# Editing an antibody Fv against an HMA domain-containing protein

The target was an HMA domain-containing protein from a Nitrospirota bacterium.

Target sequence: MAEIIIQIEGMECGHCAKEVSEALSGINGARKIRISLEKAFARIVFDESVTGADQMIGALDAIGFKAVLSDS

Starting Fv, numbered sequentially along each chain: VH: QVQLVQSGAEVKKPGASVKVSCKASGYTSTSLVISWVRQAPGQGIEWMGWILLYDGNTNYAQKVQGRVTMTTDRSTSTAYMDLRSLRSDDTAVYYCARDRLRYYGGEYRLVGMYVWGQGTTVTVSS VL: DVVMTQSPLSLPVTLGQPASISCRSSQSLVDSDGDNLLNWFQQRPGQSPRRLIYKASRRLSGVPDRFSGSGSGTDFTLKISRVEAEDVGFYYCMQNLQLPFTFGGGTKVEIK

Computed backbone of the complex, before any changes:
Amino acid sequence: MAEIIIQIEGMECGHCAKEVSEALSGINGARKIRISLEKAFARIVFDESVTGADQMIGALDAIGFKAVLSDS
Amino acid sequence: QVQLVQSGAEVKKPGASVKVSCKASGYTSTSLVISWVRQAPGQGIEWMGWILLYDGNTNYAQKVQGRVTMTTDRSTSTAYMDLRSLRSDDTAVYYCARDRLRYYGGEYRLVGMYVWGQGTTVTVSS
Amino acid sequence: DVVMTQSPLSLPVTLGQPASISCRSSQSLVDSDGDNLLNWFQQRPGQSPRRLIYKASRRLSGVPDRFSGSGSGTDFTLKISRVEAEDVGFYYCMQNLQLPFTFGGGTKVEIK
């Protein structure tokens, strides 16, 4: 199991946060997802043998949210 | 799988109008768009236009400009597509699809219809 | 309008064998970021279309990895590495570089 934080642009409201959460939850291997609308990030616990940051960033990109891996 | 819920099938005569509804799940966002497309029997898919749900701004395909009106009702989270002066070649399955307006690739663009309704069959026959 | 041409129109395939679908656009689909704004949709019998691939090669989550997209500029390909029974249906490419969005004419995939 691994954990990452991604910063998300354009997450304006609770509906945006819900869409983000749903998109990340649809990724095979994603286990726990926490969204901070206020701080514009998602924290994801996942199975690194199945998925990774690229798939998560890609899932959000596909529905119009630009995301980048956070350094800290 | 999440789907948008559309109104039921319609049978119309040439010259009539049809109004198709598309219930979106209560989203209020400055970027959320409903696109409308249609698919005639045995034919490909044709994009008709989109509506930005936040302010009701629309963009219509030239082929249907003047005959189509797209509207939204924020209180019910429902988008509508009204097609007037129906002809037999308007016979198709009409789909609504959720999209998002974002800045990328040097301009504001739609990202691609990522959630679709179940479709509404409209038959226009004399 | 950008014209999208698919081939073949009909693609009978043996179960477990590869399938390949071509899409050509009448103009380049490259945006100013260098991305190819080309999508692939699957429409199973009696169902709504579903997006499989965006930006020519990026697979949506939940789409099996036997589906892959490739190509750039004006020439694009969708491949199914091993066709399964559930892959029967129509496949459409669509460009979203400029309005109006335009679709290819579709390719019917069926098991022979």

All structures and binding outcomes here were predicted by computer, not measured.

## Design 1: VH Tyr114→Trp

VH Tyr114, in CDR-H3, hydrogen-bonded to the target's Glu19 and rested against its Ile63. With tryptophan there, the predicted call was reduced binding.

No reliable bound structure emerged, and the starting Fv remained the incumbent, the best design so far. Tryptophan kept an aromatic ring but added bulk and lacked the hydroxyl, so it probably could not serve both target residues at once.

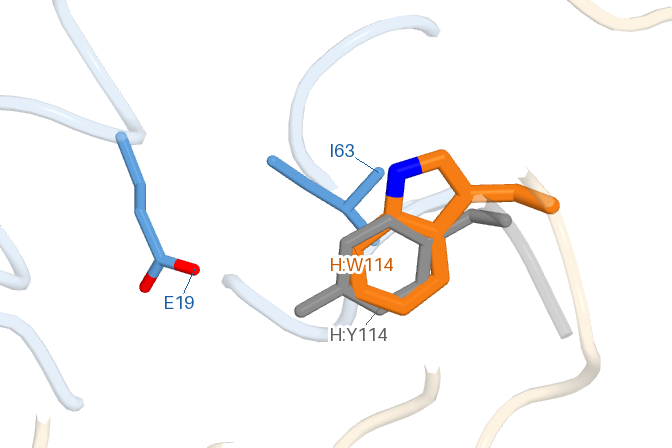
VH Tyr114→Trp, with the old side chain gray, the new one orange, and target Glu19 and Ile63 blue. Throughout, dashed lines are the polar contacts of just the one model drawn; the text goes by what most predictions agree on, which may be fewer bonds.

## Design 2: VH Ser29→Leu

VH Ser29, in CDR-H1, only grazed target Glu12 and Cys16. Replacing it with leucine was expected to weaken binding.

The leucine did pack against target Cys13 and Cys16, but the edit was dropped. Making room for the larger side chain may have cost more than the hydrophobic contact repaid.

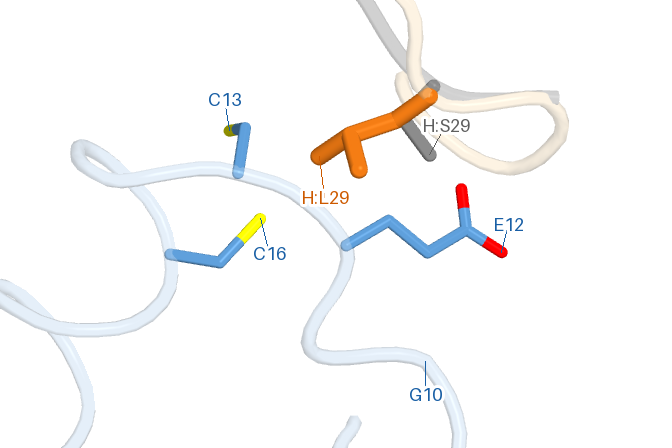
VH Ser29→Leu near target Glu12, Cys13 and Cys16, with the old binder laid onto the new pose.

## Design 3: VH Ser29→Thr

The same serine, lightly touching target Glu12 and Cys16, became threonine. Should the binder carry this edit, the prediction ran, its affinity would fall.

The complex could not be modelled with confidence, and serine stayed. Threonine preserved the hydroxyl and added only a methyl group, so this result and the leucine one together suggested a position with little room.

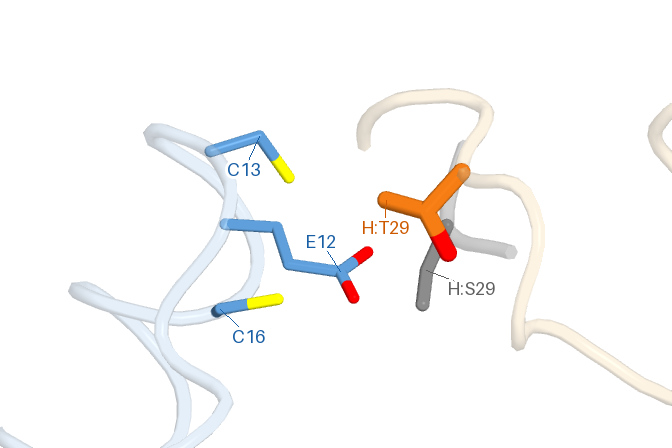
VH Ser29→Thr beside target Glu12, Cys13 and Cys16.

## Design 4: VH Val111→Met

VH Val111, in CDR-H3, lay against target Ile63 and Gly64. When introduced here, methionine impaired predicted binding.

Its placement was uncertain, and valine was retained. Both side chains were hydrophobic, so shape was the likelier issue: compact valine may have fitted the end of the target helix better than a long, flexible chain.

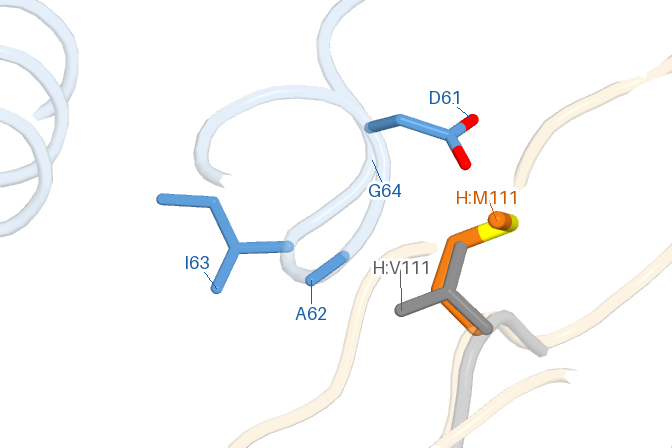
VH Val111→Met with target Asp61, Ala62, Ile63 and Gly64.

## Design 5: VH Thr30→Ser, Leu32→Gly and Arg109→His

VH Thr30, in CDR-H1, packed against target Glu12 and hydrogen-bonded to it through both backbone and side chain. VH Leu32 (CDR-H1) and VH Arg109 (CDR-H3) had no consistent target contact. Grafting serine, glycine and histidine into these respective positions loosened the incumbent's modelled grip.

VH Ser30 kept only side-chain hydrogen bonding to target Glu12. Elsewhere, the VH Gln1 backbone bonded to target Glu22, and VH Val2 met target Glu19. Glycine might have made the loop too flexible, but no single edit could be blamed, and none was kept.

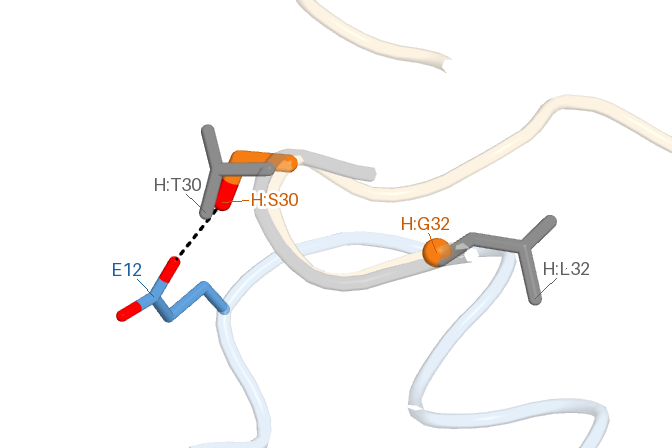
VH Thr30→Ser and Leu32→Gly with target Glu12.

## Design 6: VH Thr30→Arg and VL Lys55→Arg

Arginine replaced both VH Thr30, the partner of target Glu12, and VL Lys55, which formed a salt bridge from CDR-L2 to target Asp61. The predicted call was enhanced binding, and this design became the incumbent.

VH Arg30 retained the backbone hydrogen bond, and VL Arg55 the salt bridge. VH Ser25 gained a hydrogen bond to target His15, and VH Tyr114 now also packed against target Glu19. A subtle reseating of the interface may have helped, though neither edit could be credited alone.

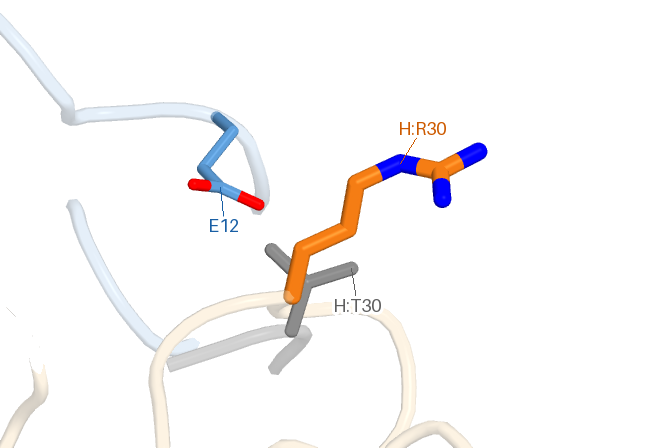
VH Thr30→Arg beside target Glu12.

## Design 7: VH Tyr114→Glu and VL Ser61→Gly

VH Tyr114 engaged target Glu19 and Ile63, while VL Ser61, in CDR-L2, brushed target Ile27 and Ala59. Changing them to glutamate and glycine was expected to weaken binding greatly.

There was no dependable pose, and both edits were discarded. Glutamate removed the ring and would have set a negative charge beside target Glu19, a plausible cause, although the glycine may have contributed.

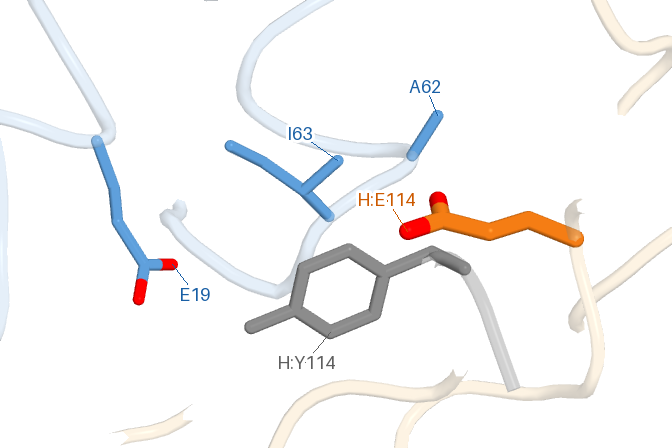
VH Tyr114→Glu with target Glu19, Ala62 and Ile63.

## Design 8: VH Arg100→Glu and VL Ser61→Ala

VH Arg100, in CDR-H3, formed a salt bridge with target Glu19, hydrogen-bonded to the backbone of target Ile63, and lay across target Gly64 and Phe65. VL Ser61 skimmed target Ile27 and Ala59. Should the binder carry glutamate and alanine in their places, its affinity was predicted to fall steeply.

No trustworthy complex resulted, and the incumbent stood. The charge reversal probably turned attraction to target Glu19 into repulsion, though its effect was not separated from the alanine's.

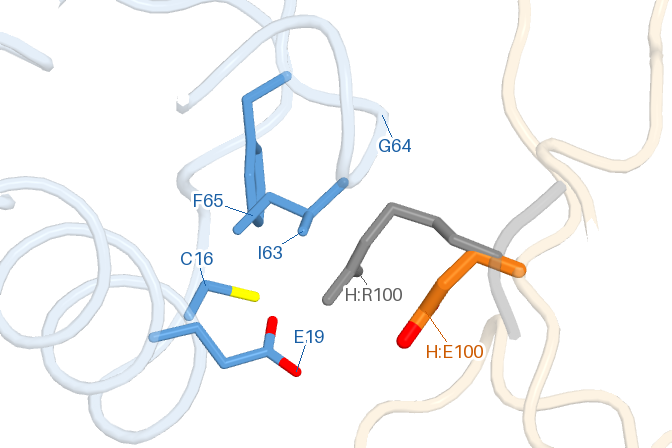
VH Arg100→Glu among target Cys16, Glu19, Ile63, Gly64 and Phe65.

## Design 9: VH Leu101→Arg, VL Tyr54→Met and VL Arg55→Lys

VH Leu101, in CDR-H3, had no stable target contact. The framework residue VL Tyr54 hydrogen-bonded to target Asp61 and packed against it and target Ala62, while VL Arg55 paired with the same aspartate. When introduced together, the three edits improved predicted binding, giving a new incumbent.

VL Met54 kept the packing without the hydrogen bond, and the restored VL Lys55 kept the salt bridge. VL Arg58 gained packing against target Gly58, while VH Tyr114 lost its packing against target Glu19. VH Arg101 found no steady partner. Its charge might have suited this acidic site from a distance, but the contacts did not explain the gain.

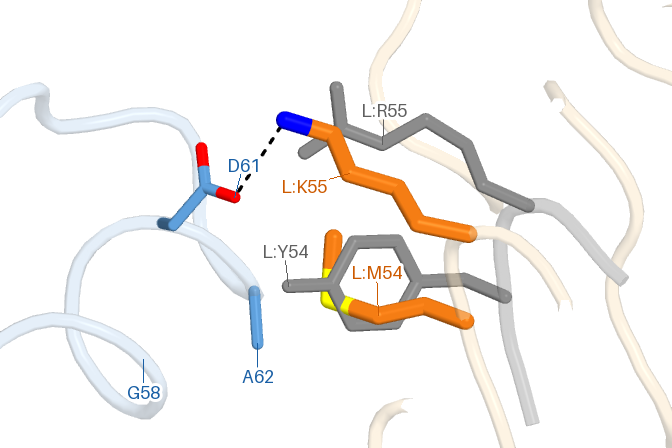
VL Tyr54→Met and Arg55→Lys with target Gly58, Asp61 and Ala62.

## Design 10: VL Ser61→Tyr

VL Ser61 made only glancing contact with target Ile27 and Ala59. Grafting tyrosine onto the incumbent here loosened its computed grip.

The ring reached target Gly26 and Ile27, but the edit was not kept. Bulk at this edge may have disturbed the fit elsewhere.

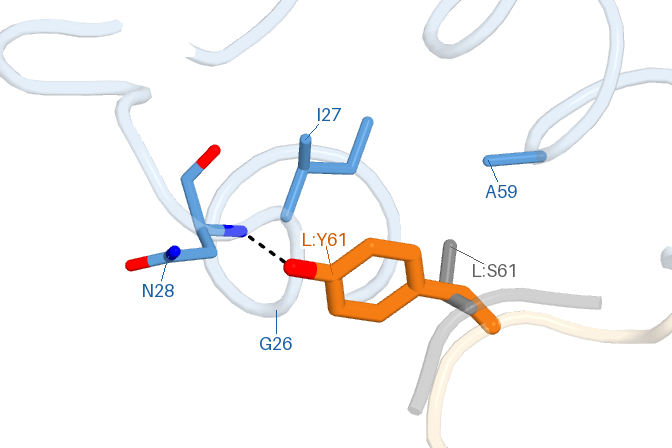
VL Ser61→Tyr near target Gly26, Ile27, Asn28 and Ala59.

## Design 11: VL Phe101→Leu

VL Phe101, in CDR-L3, had no lasting contact with the target. For leucine in its place, the predicted call was enhanced binding, and the edit joined the incumbent.

Leucine made no steady contact either, so the benefit was presumably indirect. A smaller side chain might have altered how the neighbouring loops, or VH and VL, settled together.

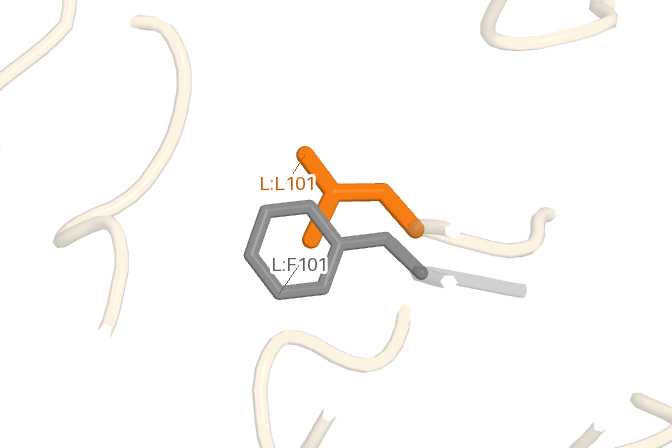
VL Phe101→Leu, with no target residue close enough to be drawn.

## Design 12: VH Arg109→Gly and VL Ser61→Tyr

VH Arg109 had no regular target partner, and VL Ser61 still grazed target Ile27 and Ala59. Swapping them for glycine and tyrosine was expected to weaken binding.

VL Tyr61 packed against target Ile27 and Gln55 and hydrogen-bonded to the backbone of target Asn28, while VL Arg58 lost its packing against target Gly58. Neither edit was kept. The result echoed Design 10, although a more flexible, less positive CDR-H3 could also have mattered.

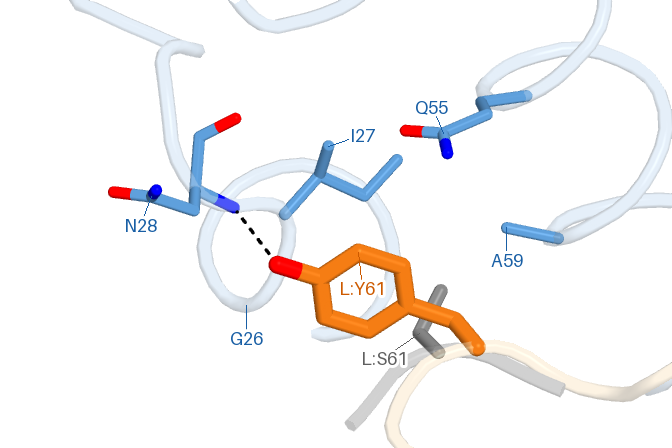
VL Ser61→Tyr near target Ile27, Asn28 and Gln55.

## Design 13: VH Leu32→Ser and Asn57→Ser

VH Leu32 by now lightly touched target His15 and Glu19, whereas VH Asn57, in CDR-H2, had no steady contact. Should the binder carry serine at both, its affinity was predicted to hold roughly steady.

Neither serine engaged the target. The VH Ser25 hydrogen bond to target His15 and the VH Arg98 salt bridge to target Glu19 both disappeared, suggesting that neither was essential in this setting. The incumbent stayed.

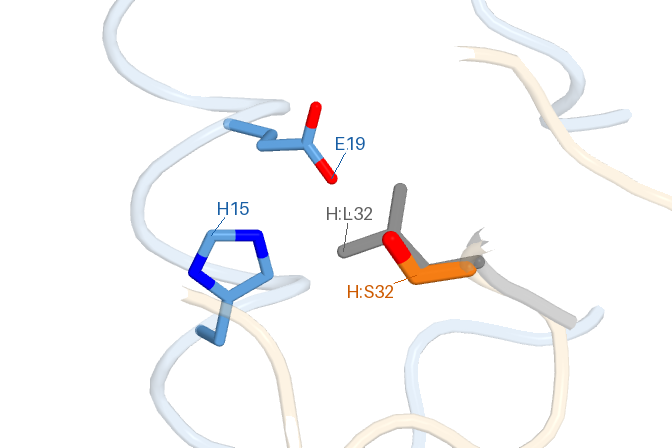
VH Leu32→Ser with target His15 and Glu19.

## Design 14: VH Arg100→Asn

VH Arg100 still linked target Glu19 to the target stretch from Ile63 to Phe65. When introduced alone, asparagine severely impaired predicted binding.

No credible pose was found, and arginine stayed. Because even a neutral replacement was so costly, repulsion was probably not the whole story in Design 8. The position appeared to need arginine's reach and positive charge.

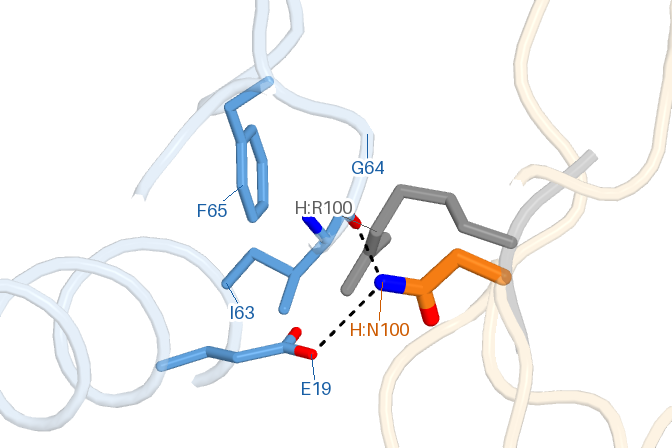
VH Arg100→Asn with target Glu19, Ile63, Gly64 and Phe65.

## Design 15: VL Met54→Tyr

VL Met54 rested against target Asp61 and Ala62. Grafting the original tyrosine back left the modelled grip about the same, so methionine remained.

Tyrosine kept the packing and hydrogen-bonded to target Asp61 and the backbone of target Gly58. VH Arg102 gained a salt bridge to target Glu12 and packing against target Gly10, while VL Arg58 lost its packing against target Gly58. The extra polar bonds may merely have repaid the cost of shedding water. Methionine alone thus seemed an unlikely source of the gain in Design 9.

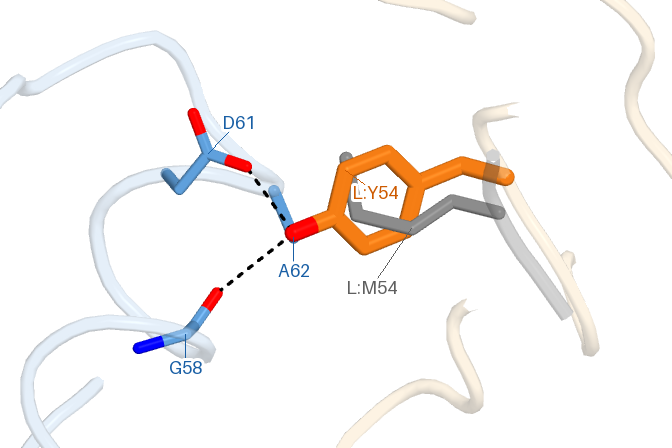
VL Met54→Tyr beside target Gly58, Asp61 and Ala62.

## Design 16: VH Gly26→Ala and Arg98→Tyr

VH Gly26, in CDR-H1, brushed target His15, and VH Arg98, in CDR-H3, formed a salt bridge with target Glu19. With alanine and tyrosine there, the predicted call was reduced binding.

Alanine still only brushed target His15, and tyrosine packed against that histidine instead of pairing with the glutamate. VH Gln1 and Val2 picked up contacts with target Lys18, Glu19 and Glu22, but VH Thr28 lost its packing against target Cys13. Since Design 13 had tolerated losing the salt bridge, added bulk at either position may have mattered. Both edits were dropped.

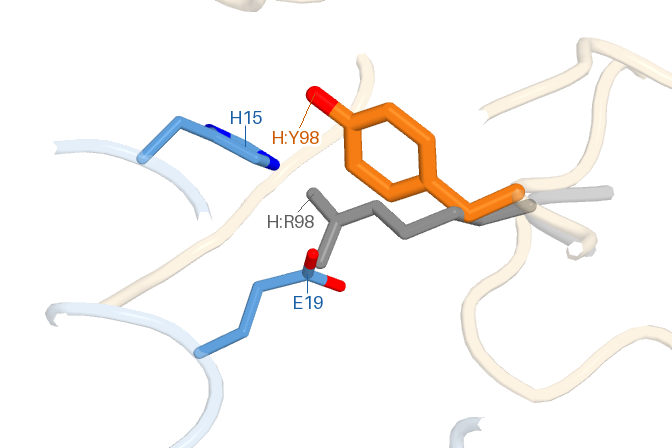
VH Arg98→Tyr with target His15 and Glu19.

## Design 17: VH Tyr114→Lys

VH Tyr114 hydrogen-bonded to target Glu19 and leaned on target Ile63. Lysine in its place was expected to weaken binding sharply.

The bound arrangement was unresolved, and tyrosine stayed. A positive charge might have complemented target Glu19, yet lysine, like tryptophan and the glutamate-bearing design, lost ground. The likely requirement was tyrosine's particular combination of ring and hydroxyl.

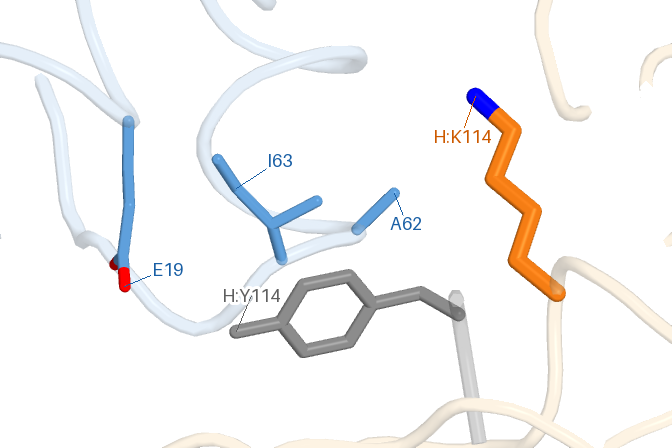
VH Tyr114→Lys with target Glu19, Ala62 and Ile63.

## Design 18: VH Arg30→Thr

VH Arg30 packed against target Glu12 and hydrogen-bonded to it through the backbone. Should the binder carry the original threonine again, its affinity was predicted to stay about level.

Threonine made no steady target contact this time, which suggested that this link to Glu12 was dispensable and left the gain in Design 6 unassigned. Arginine was retained.

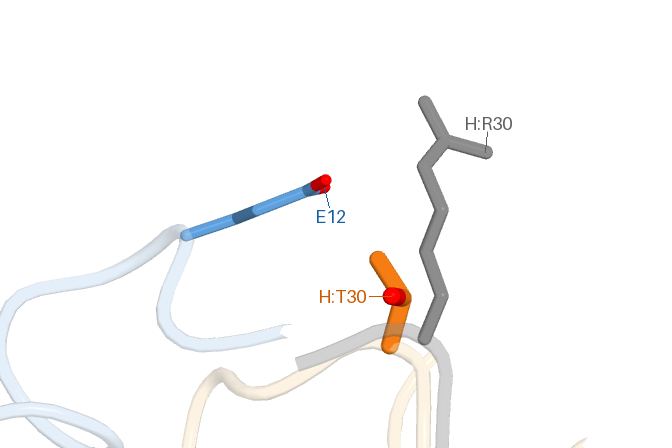
VH Arg30→Thr near target Glu12.

## The resulting Fv: VH Thr30→Arg and Leu101→Arg, VL Tyr54→Met and Phe101→Leu

Design 11 was the best overall. It was predicted to bind far better than the starting Fv, with a confidently modelled interface.

Final sequence: VH: QVQLVQSGAEVKKPGASVKVSCKASGYTSRSLVISWVRQAPGQGIEWMGWILLYDGNTNYAQKVQGRVTMTTDRSTSTAYMDLRSLRSDDTAVYYCARDRRRYYGGEYRLVGMYVWGQGTTVTVSS VL: DVVMTQSPLSLPVTLGQPASISCRSSQSLVDSDGDNLLNWFQQRPGQSPRRLIMKASRRLSGVPDRFSGSGSGTDFTLKISRVEAEDVGFYYCMQNLQLPLTFGGGTKVEIK

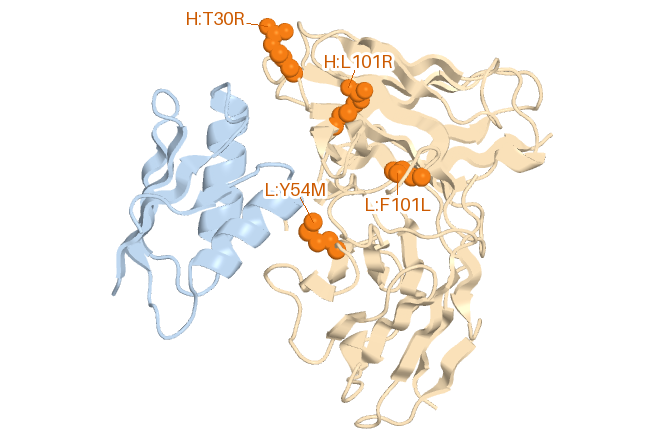
The whole final complex, with the target pale blue, the binder pale orange, and side chains that differ from the start as orange spheres.

## What the predictions favored against this target

The predictions favored a CDR-H3 that joined target Glu19 to the target's Ile63–Phe65 stretch. That meant a long, positive arginine at VH 100, tyrosine's ring and hydroxyl at VH 114, and compact valine at VH 111. VH Arg98 and Arg102 added contacts with target Glu19 and Gly64, respectively.

Around target Asp61 and Ala62, the favored designs offered positive charge and a packing surface. VL Arg58 and either lysine or arginine at VL 55 supplied salt bridges, VL Arg51 bonded to the target backbone, and methionine or tyrosine served at VL 54. Away from the interface, leucine was preferred to phenylalanine at VL 101.

The predictions argued against replacing the CDR-H3 anchors, placing acidic side chains near target Glu19, or enlarging the serines at VH 29 and VL 61. At both serines, larger residues could add contacts and still lower predicted binding.